# Minibinder design against a fungal TCTP homolog

The binder covers a surface of strands and loops on the translationally-controlled tumor protein (TCTP) homolog from sordariomyceta, where exposed hydrophobic side chains lie among many acidic ones. The starting design has 68 residues in three helices. All structures and binding effects are computed, not measured.

Target sequence: MIIYKDIITGDEIISDSYDLKEVDGAVYEVDCAMITLGAVEVNTGANASAEEAEEGVEDGAVQVNNVVNSFRLNSTQFDKKSYLSHLKTYMKKVKEALKAKEAPEETITAFEKGAQAYAKKIVANFKDYDFYIGESMDPDGMVVLMNYREDGVTPFVTVWKHGLVEMKV

Starting binder: QDKYLKIMIRSGKMAIKRFRDPEYKNSPRLKYKISEFEFQLRKARKYKDSPEYKEALKLFKELKKLKQ

Predicted complex (target, then binder):
Amino acid sequence: MIIYKDIITGDEIISDSYDLKEVDGAVYEVDCAMITLGAVEVNTGANASAEEAEEGVEDGAVQVNNVVNSFRLNSTQFDKKSYLSHLKTYMKKVKEALKAKEAPEETITAFEKGAQAYAKKIVANFKDYDFYIGESMDPDGMVVLMNYREDGVTPFVTVWKHGLVEMKV
Amino acid sequence: QDKYLKIMIRSGKMAIKRFRDPEYKNSPRLKYKISEFEFQLRKARKYKDSPEYKEALKLFKELKKLKQ
């Protein structure tokens, strides 16, 4: 089993237990599923009491994205300008990491060309994307994209291929 | 921590803006966003007395009203 970690933050992003579809030579697209989480304790050191249930916030079943849940991704938000600014800085850091690992120039060129091609699709459809960051919530890390397939019900995430490092477990 | 709640608030405000748009008003994505936000609030329950948590709870209630 391979865990793919963010090259910048070390956060776990995705694994090979999912089908990773390479697109534009720059990303993996990963089809997700909505799963139901039952009334289980989801708590990090707080006392949960039935008598203290918040109005409108129940301990009942909820639907969550399987990838978001499994890798503890955190929902965040961008407008187009802030996203493109982040993406420019992020791609520079990924390129520096590739150079530090002595990646061939052909790999770096393909990364830049493919990332530009995919970024055009993001910009053209920007209103349809949701954004996530890794468990550390580091603003310099990968922003994982989410959208829905044309059926309107199948979620998929997009991760930057060259922003990932493999950890064999 | 304050970072987690601040991110949740930002995401909640943008979700409300999206689903007030007539193009998205009846989108099936709204129910998934409501569920995601509810789960996030459960994970943040230890901060329930903070102003940030109360703001996030207010945004969650607003988001739920859009599903009518």
């Amino acid at each position: 089993m391979i865990i793919y970690k963010d090259i910048i933050t070390g956060d776990e992003i995705i694994s090979d237990s999912y089908d990773l579809k390479e697109v534009d030579g720059a990303v993996y697209e990963v089809d997700c599923a909505m799963i139901t989480l039952g009334a289980v304790e989801v708590n990090t050191g707080a006392n949960a009491s039935a008598e203290e249930a918040e109005e409108g916030v129940e301990d009942g079943a909820v639907q969550v994205n399987n990838v978001v849940n499994s890798f503890r991704l955190n929902s965040t938000q961008f407008d187009k300008k802030s996203y493109l600014s982040h993406l420019k800085t992020y791609m520079k850091k990924v390129k520096e990491a590739l150079k530090a690992k002595e990646a061939p120039e052909e790999t770096i060129t393909a990364f830049e060309k493919g990332a530009q091609a995919y970024a055009k699709k993001i910009v053209a459809n920007f209103k349809d994307y949701d954004f996530y960051i890794g468990e550390s919530m580091d603003p310099d890390g990968m922003v994982v994209l989410m959208n829905y397939r044309e059926d309107g019900v199948t979620p998929f995430v997009t991760v930057w291929k060259h922003g990932l490092v493999e950890m064999k477990v | 921590q304050d970072k987690y709640l601040k991110i949740m608030i930002r995401s909640g405000k943008m979700a409300i803006k999206r689903f007030r748009d007539p193009e998205y008003k009846n989108s099936p994505r709204l129910k998934y966003k409501i569920s995601e936000f509810e789960f996030q609030l459960r994970k943040a329950r230890k901060y329930k007395d903070s102003p940030e948590y109360k703001e996030a709870l207010k945004l969650f209630k607003e988001l739920k009203k859009l599903k009518q």

Each variant is built on the baseline, the best design so far, and compared with it. Mutations always refer to the binder.

## 1. p.Phe37Ala

According to the prediction, p.Phe37Ala makes the binder no better or worse at holding the target. Neither phenylalanine nor alanine keeps a contact with the target from this helix 2 position, which probably explains why the ring is dispensable. The baseline keeps Phe37.

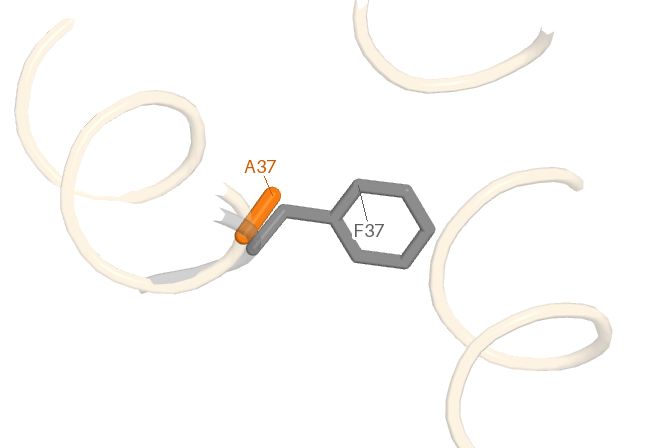
Close-up of p.Phe37Ala, with the old side chain gray and the new one orange; target residues, blue in close-ups, are too distant to appear here. The close-ups each come from a single predicted structure, whose polar contacts are dashed; the text counts only contacts that most of the models share.

## 2. p.Tyr24Lys

After p.Tyr24Lys, the binder is expected to lose affinity relative to the baseline. Tyr24, in the loop after helix 1, rests against target Lys127 and hydrogen-bonds to target Asp128. The variant has no reliably modelled binding mode. Lysine plausibly gives up the ring's packing while bringing positive charge near target Lys127. Tyr24 stays.

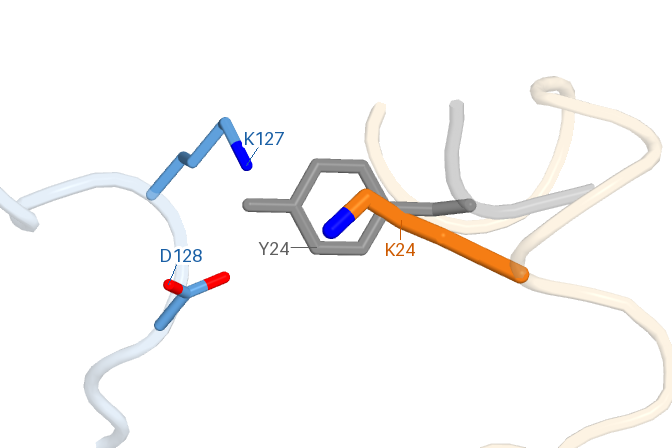
The p.Tyr24Lys site beside target Lys127 and Asp128.

## 3. p.Glu36Lys and p.Gln40Ser

For the variant combining p.Glu36Lys and p.Gln40Ser, predicted binding is far weaker than the baseline's. In helix 2, Glu36 packs against and hydrogen-bonds to target Tyr132, while Gln40 only grazes target Ser75. The variant cannot be placed with confidence. Lysine cannot accept a hydrogen bond from a tyrosine hydroxyl, making it the likelier cause, but neither mutation is tested alone. Both are dropped.

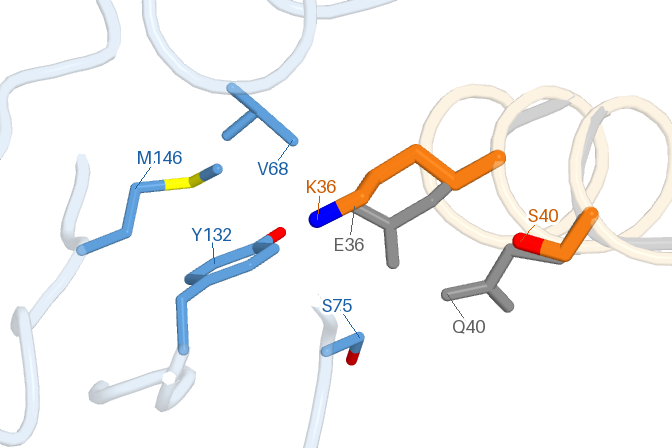
The p.Glu36Lys and p.Gln40Ser variant laid onto the baseline pose, with target Val68, Ser75, Tyr132 and Met146.

## 4. p.Lys3Met

Of the baseline and the p.Lys3Met variant, neither is predicted to be the better binder. Near the start of helix 1, lysine and methionine each lie against target Met137. Lysine's hydrocarbon stem apparently supplies what this contact needs, and Lys3 is retained.

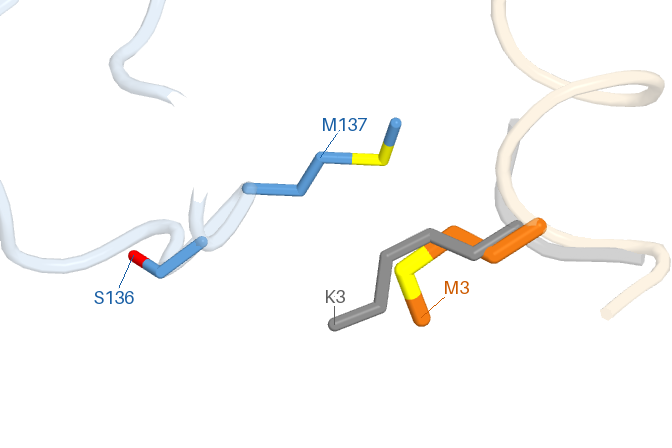
The p.Lys3Met site with target Ser136 and Met137.

## 5. p.Ser35Tyr

In the prediction, p.Ser35Tyr leaves the binder's hold about the same. Either side chain meets target Gln63 from helix 2. Binder Arg29 gains packing with target Asp128, and binder Arg45 with target Ala46 and Asn47, but binder Glu38 and Phe39 lose touch with target Val62. These shifts may cancel out. Ser35 stays.

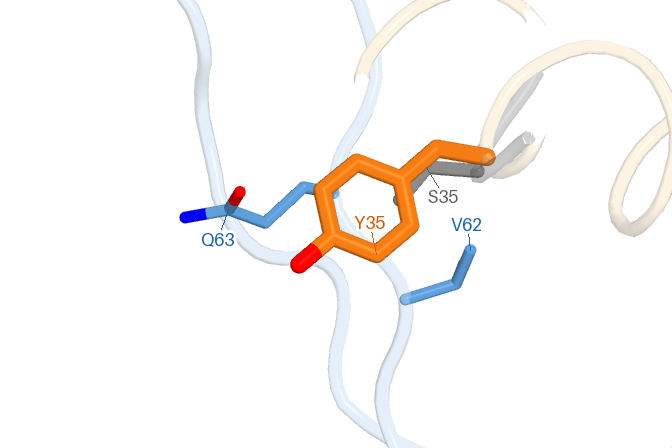
The p.Ser35Tyr site with target Val62 and Gln63.

## 6. p.Tyr32Trp and p.Arg45Lys

After p.Tyr32Trp and p.Arg45Lys, computed affinity is level with the baseline. In helix 2, tryptophan keeps the tyrosine's packing against target Met34 and Tyr148 and also reaches target Gln63. In the following loop, lysine preserves the arginine's salt bridge to target Asp59. Binder Arg29 trades its salt bridge with target Asp130 for a hydrogen bond to target Asn147. Neither conservative mutation is carried forward.

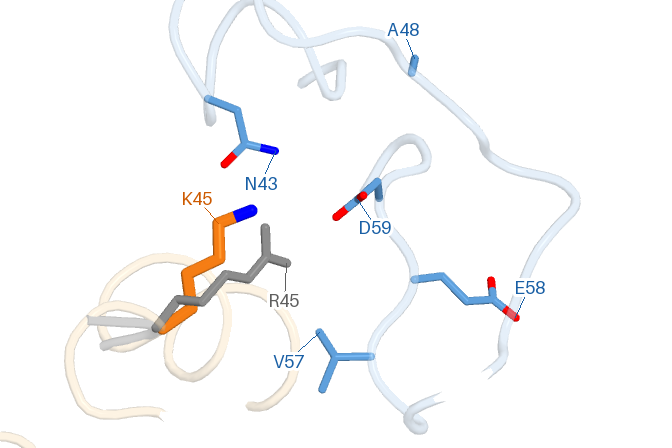
The p.Arg45Lys site with target Asn43, Ala48, Val57, Glu58 and Asp59.

## 7. p.Arg18Lys

The p.Arg18Lys variant's modelled binding is on par with the baseline's. From helix 1, lysine still pairs with target Asp130, while its hydrogen bond goes to the backbone of target Lys127 instead of Tyr129. Binder Arg29 again exchanges target Asp130 for Asn147. Either positive side chain seems to serve here, and Arg18 remains.

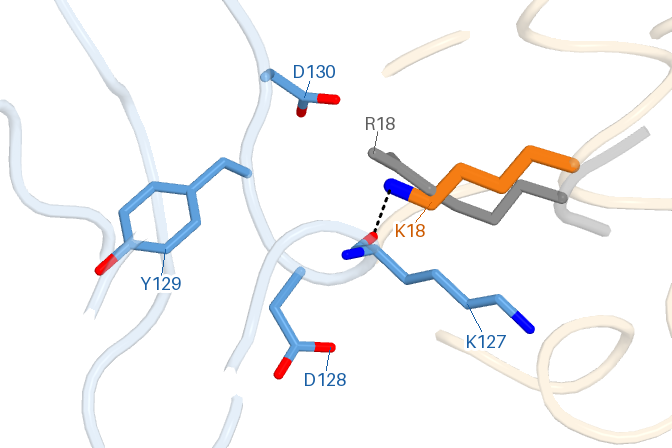
The p.Arg18Lys site with target Lys127, Asp128, Tyr129 and Asp130.

## 8. p.Met14Gln

Between the baseline and the p.Met14Gln variant, the better predicted binder is the variant. Both helix 1 side chains lean on target Gln77, so the contacts do not explain the gain. An amide may simply suit this polar neighbor better than a thioether does. Gln14 enters the baseline.

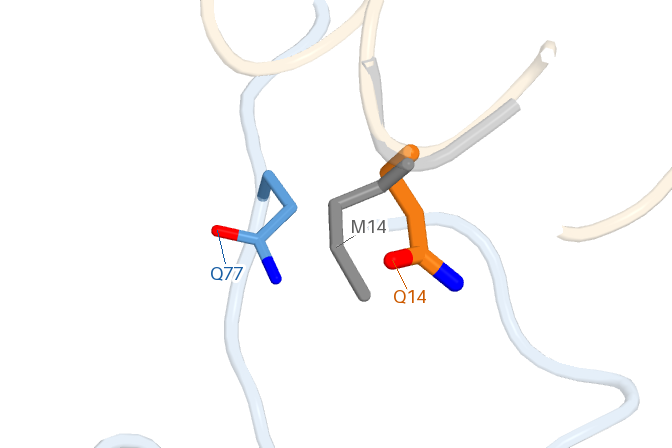
The p.Met14Gln site beside target Gln77.

## 9. p.Arg29Lys

According to the prediction, p.Arg29Lys makes the binder far worse at holding the target. Arg29, early in helix 2, hydrogen-bonds to the backbone of target Asp128, pairs with target Asp130 and lies against target Tyr148. With lysine, no dependable complex emerges. Earlier variants tolerate losing this salt bridge, so the flat guanidinium group's packing and hydrogen bonding probably matter beyond its charge. Arg29 is kept.

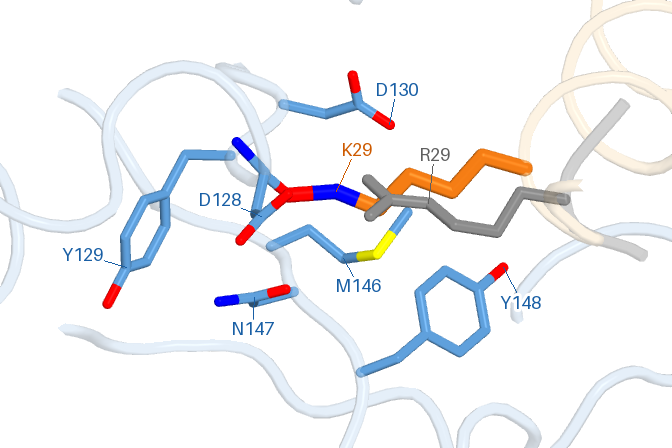
The p.Arg29Lys site among target residues including Asp128, Asp130, Asn147 and Tyr148.

## 10. p.Tyr4Phe and p.Phe60Trp

With p.Tyr4Phe and p.Phe60Trp, the binder is expected to match the baseline's affinity. In helix 1, Phe4 meets target Met137 as the tyrosine does. In helix 3, Trp60 retains the phenylalanine's contact with target Val57 but not Gly56. Binder Tyr24 gains a hydrogen bond to the target backbone at Lys127, while binder Glu38 loses its bond to target Glu58. The aromatic swaps appear tolerated together, but neither is adopted.

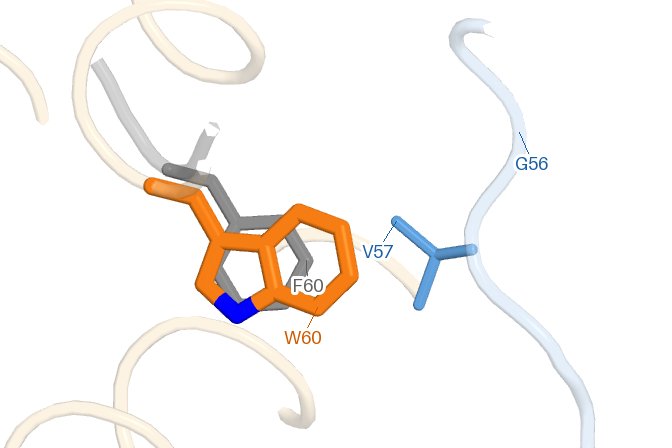
The p.Phe60Trp site with target Gly56 and Val57.

## 11. p.Tyr32Phe and p.Ser35Lys

For the variant carrying p.Tyr32Phe and p.Ser35Lys, computed binding is weaker than the baseline's. Phe32 keeps target Tyr148 but loses target Met34. Where Ser35 sits against target Gln63, Lys35 only brushes that residue and target Glu58. Despite some new contacts elsewhere, binder Leu41 and Phe60 part from target Val57 and Gly56, respectively. Looser packing may be responsible, though the mutations' effects cannot be separated. The baseline is unchanged.

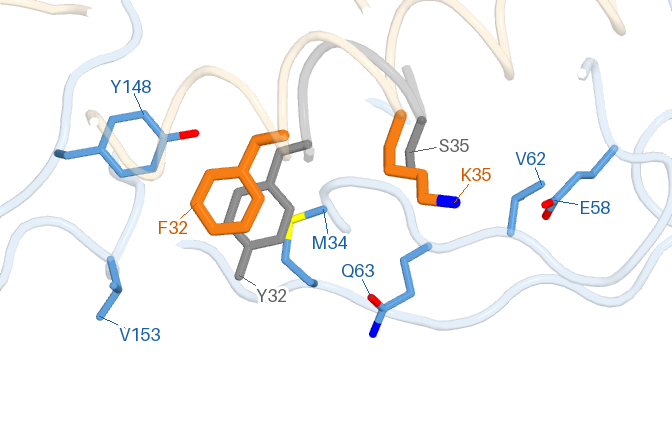
The p.Tyr32Phe and p.Ser35Lys sites with target residues including Met34, Glu58, Gln63 and Tyr148.

## 12. p.Arg10Leu

Of the baseline and the p.Arg10Leu variant, the prediction favors the variant. Arginine and leucine both make only marginal contact with target Gln77, and binder Phe60 loses its contact with target Gly56, so the interface offers no clear reason. Leucine might help by easing charge repulsion within the basic helix 1. Leu10 is carried forward.

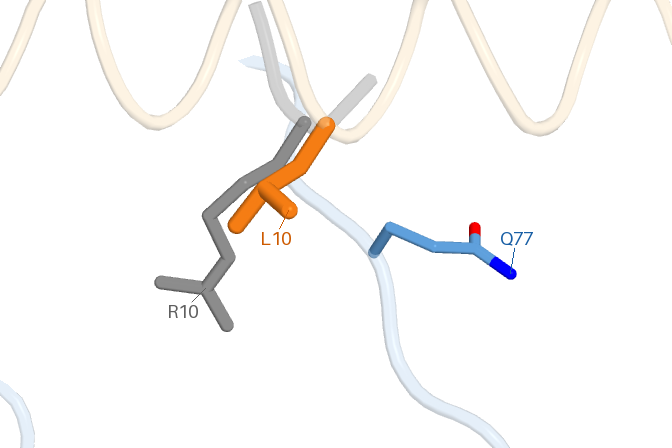
The p.Arg10Leu site near target Gln77.

## 13. p.Tyr4Ser

As modelled, p.Tyr4Ser greatly weakens the binder's hold. Tyr4 lies against target Asn74 and Met137, whereas the serine variant's placement is uncertain. Since phenylalanine is tolerated in variant 10, the loss of the ring's bulk is the likely problem. The baseline keeps Tyr4.

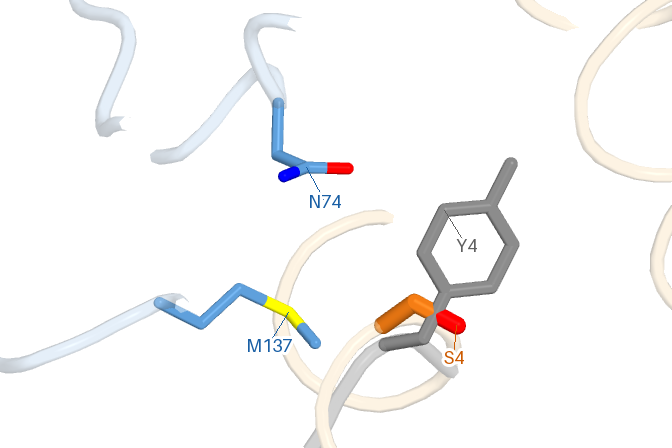
The p.Tyr4Ser variant laid onto the baseline pose, with target Asn74 and Met137.

## 14. p.Ser11Val and p.Tyr32Phe

After p.Ser11Val and p.Tyr32Phe, the binder shows a predicted gain in affinity. Position 11 in helix 1 still contacts target Ser75 and Thr76, and position 32 still contacts target Met34 and Tyr148. Binder Pro28 and Leu57 gain packing with target Val153 and Glu55, respectively, while binder Ile7 loses target Met137. Valine may fill its site more fully than serine. Phe32 also occurs in the weaker variant 11, and neither mutation is isolated, so the credit belongs to the pair. Both join the baseline.

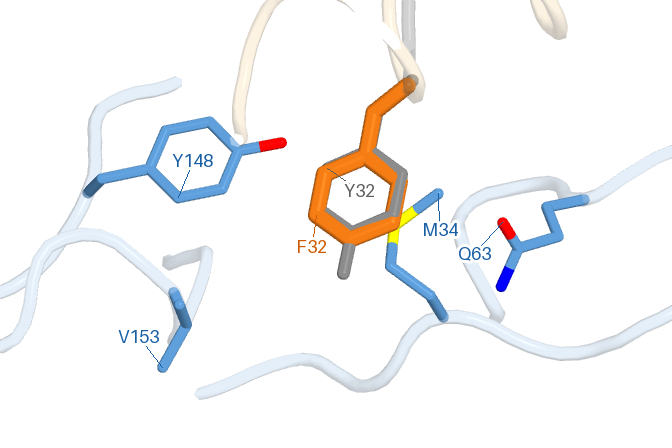
The p.Tyr32Phe site with target Met34, Gln63, Tyr148 and Val153.

## 15. p.Asp49Asn

The p.Asp49Asn variant's predicted binding is comparable to the baseline's. Neither side chain engages the target consistently from the loop before helix 3. Binder Lys64 gains a hydrogen bond to the backbone of target Gly56, while binder Arg45 and Tyr53 lose target Ala48 and Glu52, respectively. Removing this negative charge brings no evident benefit, and Asp49 stays.

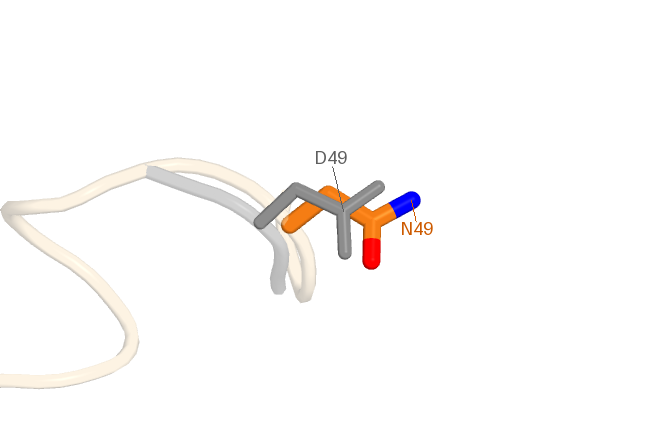
The p.Asp49Asn site, with no target residue near enough to draw.

## 16. p.Lys48Arg

Between the baseline and the p.Lys48Arg variant, the baseline is by far the better predicted binder. Lys48, in the same loop, only skims target Asn47 and Ser49, yet the arginine variant yields no trustworthy binding geometry. Such light contacts do not explain so large a loss. Lys48 is retained.

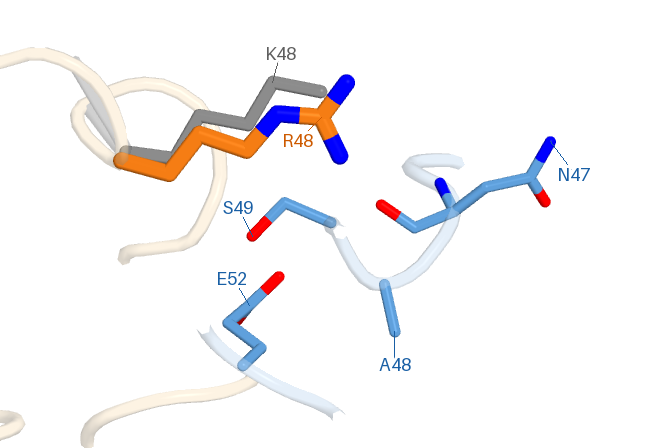
The p.Lys48Arg variant laid onto the baseline pose, with target Asn47, Ala48, Ser49 and Glu52.

## 17. p.Arg45Phe and p.Lys54Arg

According to the prediction, p.Arg45Phe with p.Lys54Arg makes little difference to binding. Phe45 keeps packing against target Ala46 and Glu52, but gives up the arginine's contact with target Ala48 and its salt bridges to target Glu52 and Asp59. In helix 3, Lys54 scarcely reaches target Glu51, whereas Arg54 forms a salt bridge with target Glu55. That pairing may offset the losses, which include other helix 3 contacts. Neither mutation is kept.

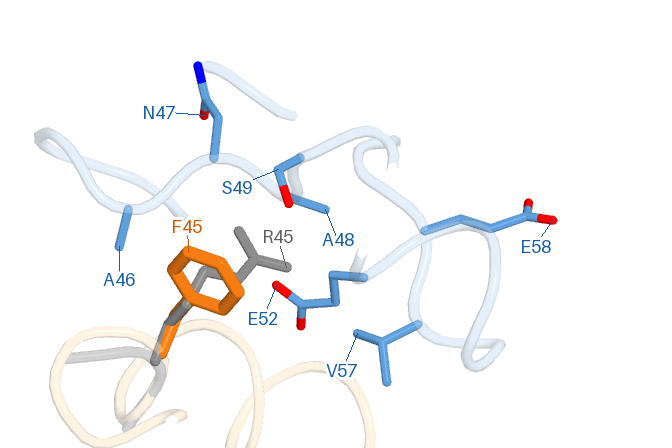
The p.Arg45Phe site with target residues including Ala46, Ala48, Glu52 and Glu58.

## 18. p.Ile7Gln and p.Glu38Lys

After p.Ile7Gln and p.Glu38Lys, computed affinity rises above the baseline's. In helix 1, Gln7 keeps the isoleucine's packing against target Thr76, adds a hydrogen bond to it and reaches target Met137. In helix 2, Glu38 hydrogen-bonds to the backbone of target Glu58; Lys38 bonds to that of target Asp59 instead and lies along target Val57 and Val62. Binder Arg42 shifts its contacts toward target Val57, and binder Arg45 loses its bridge to target Asp59. Positive charge plausibly suits this acidic loop, but either mutation could drive the gain. Both are carried forward.

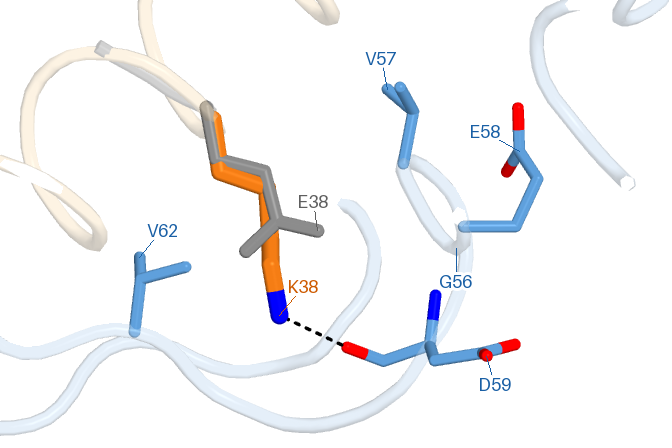
The p.Glu38Lys site with target Gly56, Val57, Glu58, Asp59 and Val62.

## The resulting design

Variant 18 is the best design overall, carrying p.Ile7Gln, p.Arg10Leu, p.Ser11Val, p.Met14Gln, p.Tyr32Phe and p.Glu38Lys. It is predicted to bind far better than the starting design, with a confidently modelled interface.

Final binder: QDKYLKQMILVGKQAIKRFRDPEYKNSPRLKFKISEFKFQLRKARKYKDSPEYKEALKLFKELKKLKQ

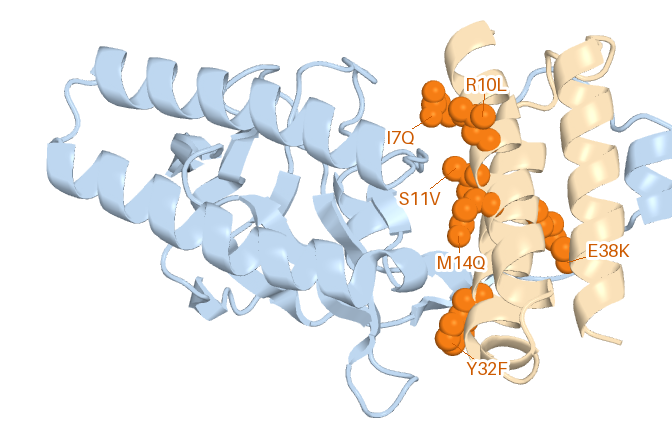
The whole final complex, with the target pale blue, the binder pale orange and side chains that differ from the start as orange spheres.

## What this target wants from a binder

The predictions favor a polar network around target Lys127 to Tyr132. The binder supplies arginine at 29, tyrosine at 24, either arginine or lysine at 18, and probably needs glutamate at 36. Nearby, an aromatic ring at binder position 32 covers target Met34 and Tyr148.

Along helix 1, they favor Leu10 and Gln14 near target Gln77. Binder Gln7 and Val11 sit by target Thr76, each supported only as part of a pair. A ring at position 4 is worth keeping, although it makes no steady contact in the final model.

Along the target's acidic stretch from Glu51 to Asp59, the favored design combines positive side chains (Lys38, Arg42, Arg45, Lys64) with hydrophobic ones (Leu41, Phe60) against target Val57. Binder Phe39, never mutated, covers target Leu37, Val62 and Val64.

The predictions argue against lysine at binder positions 24 or 29, serine at 4, arginine at 48, and the pairs Lys36 with Ser40 and Phe32 with Lys35. Even on this acidic target, adding or conserving positive charge is not enough: its position and the shape of the side chain carrying it both appear to matter.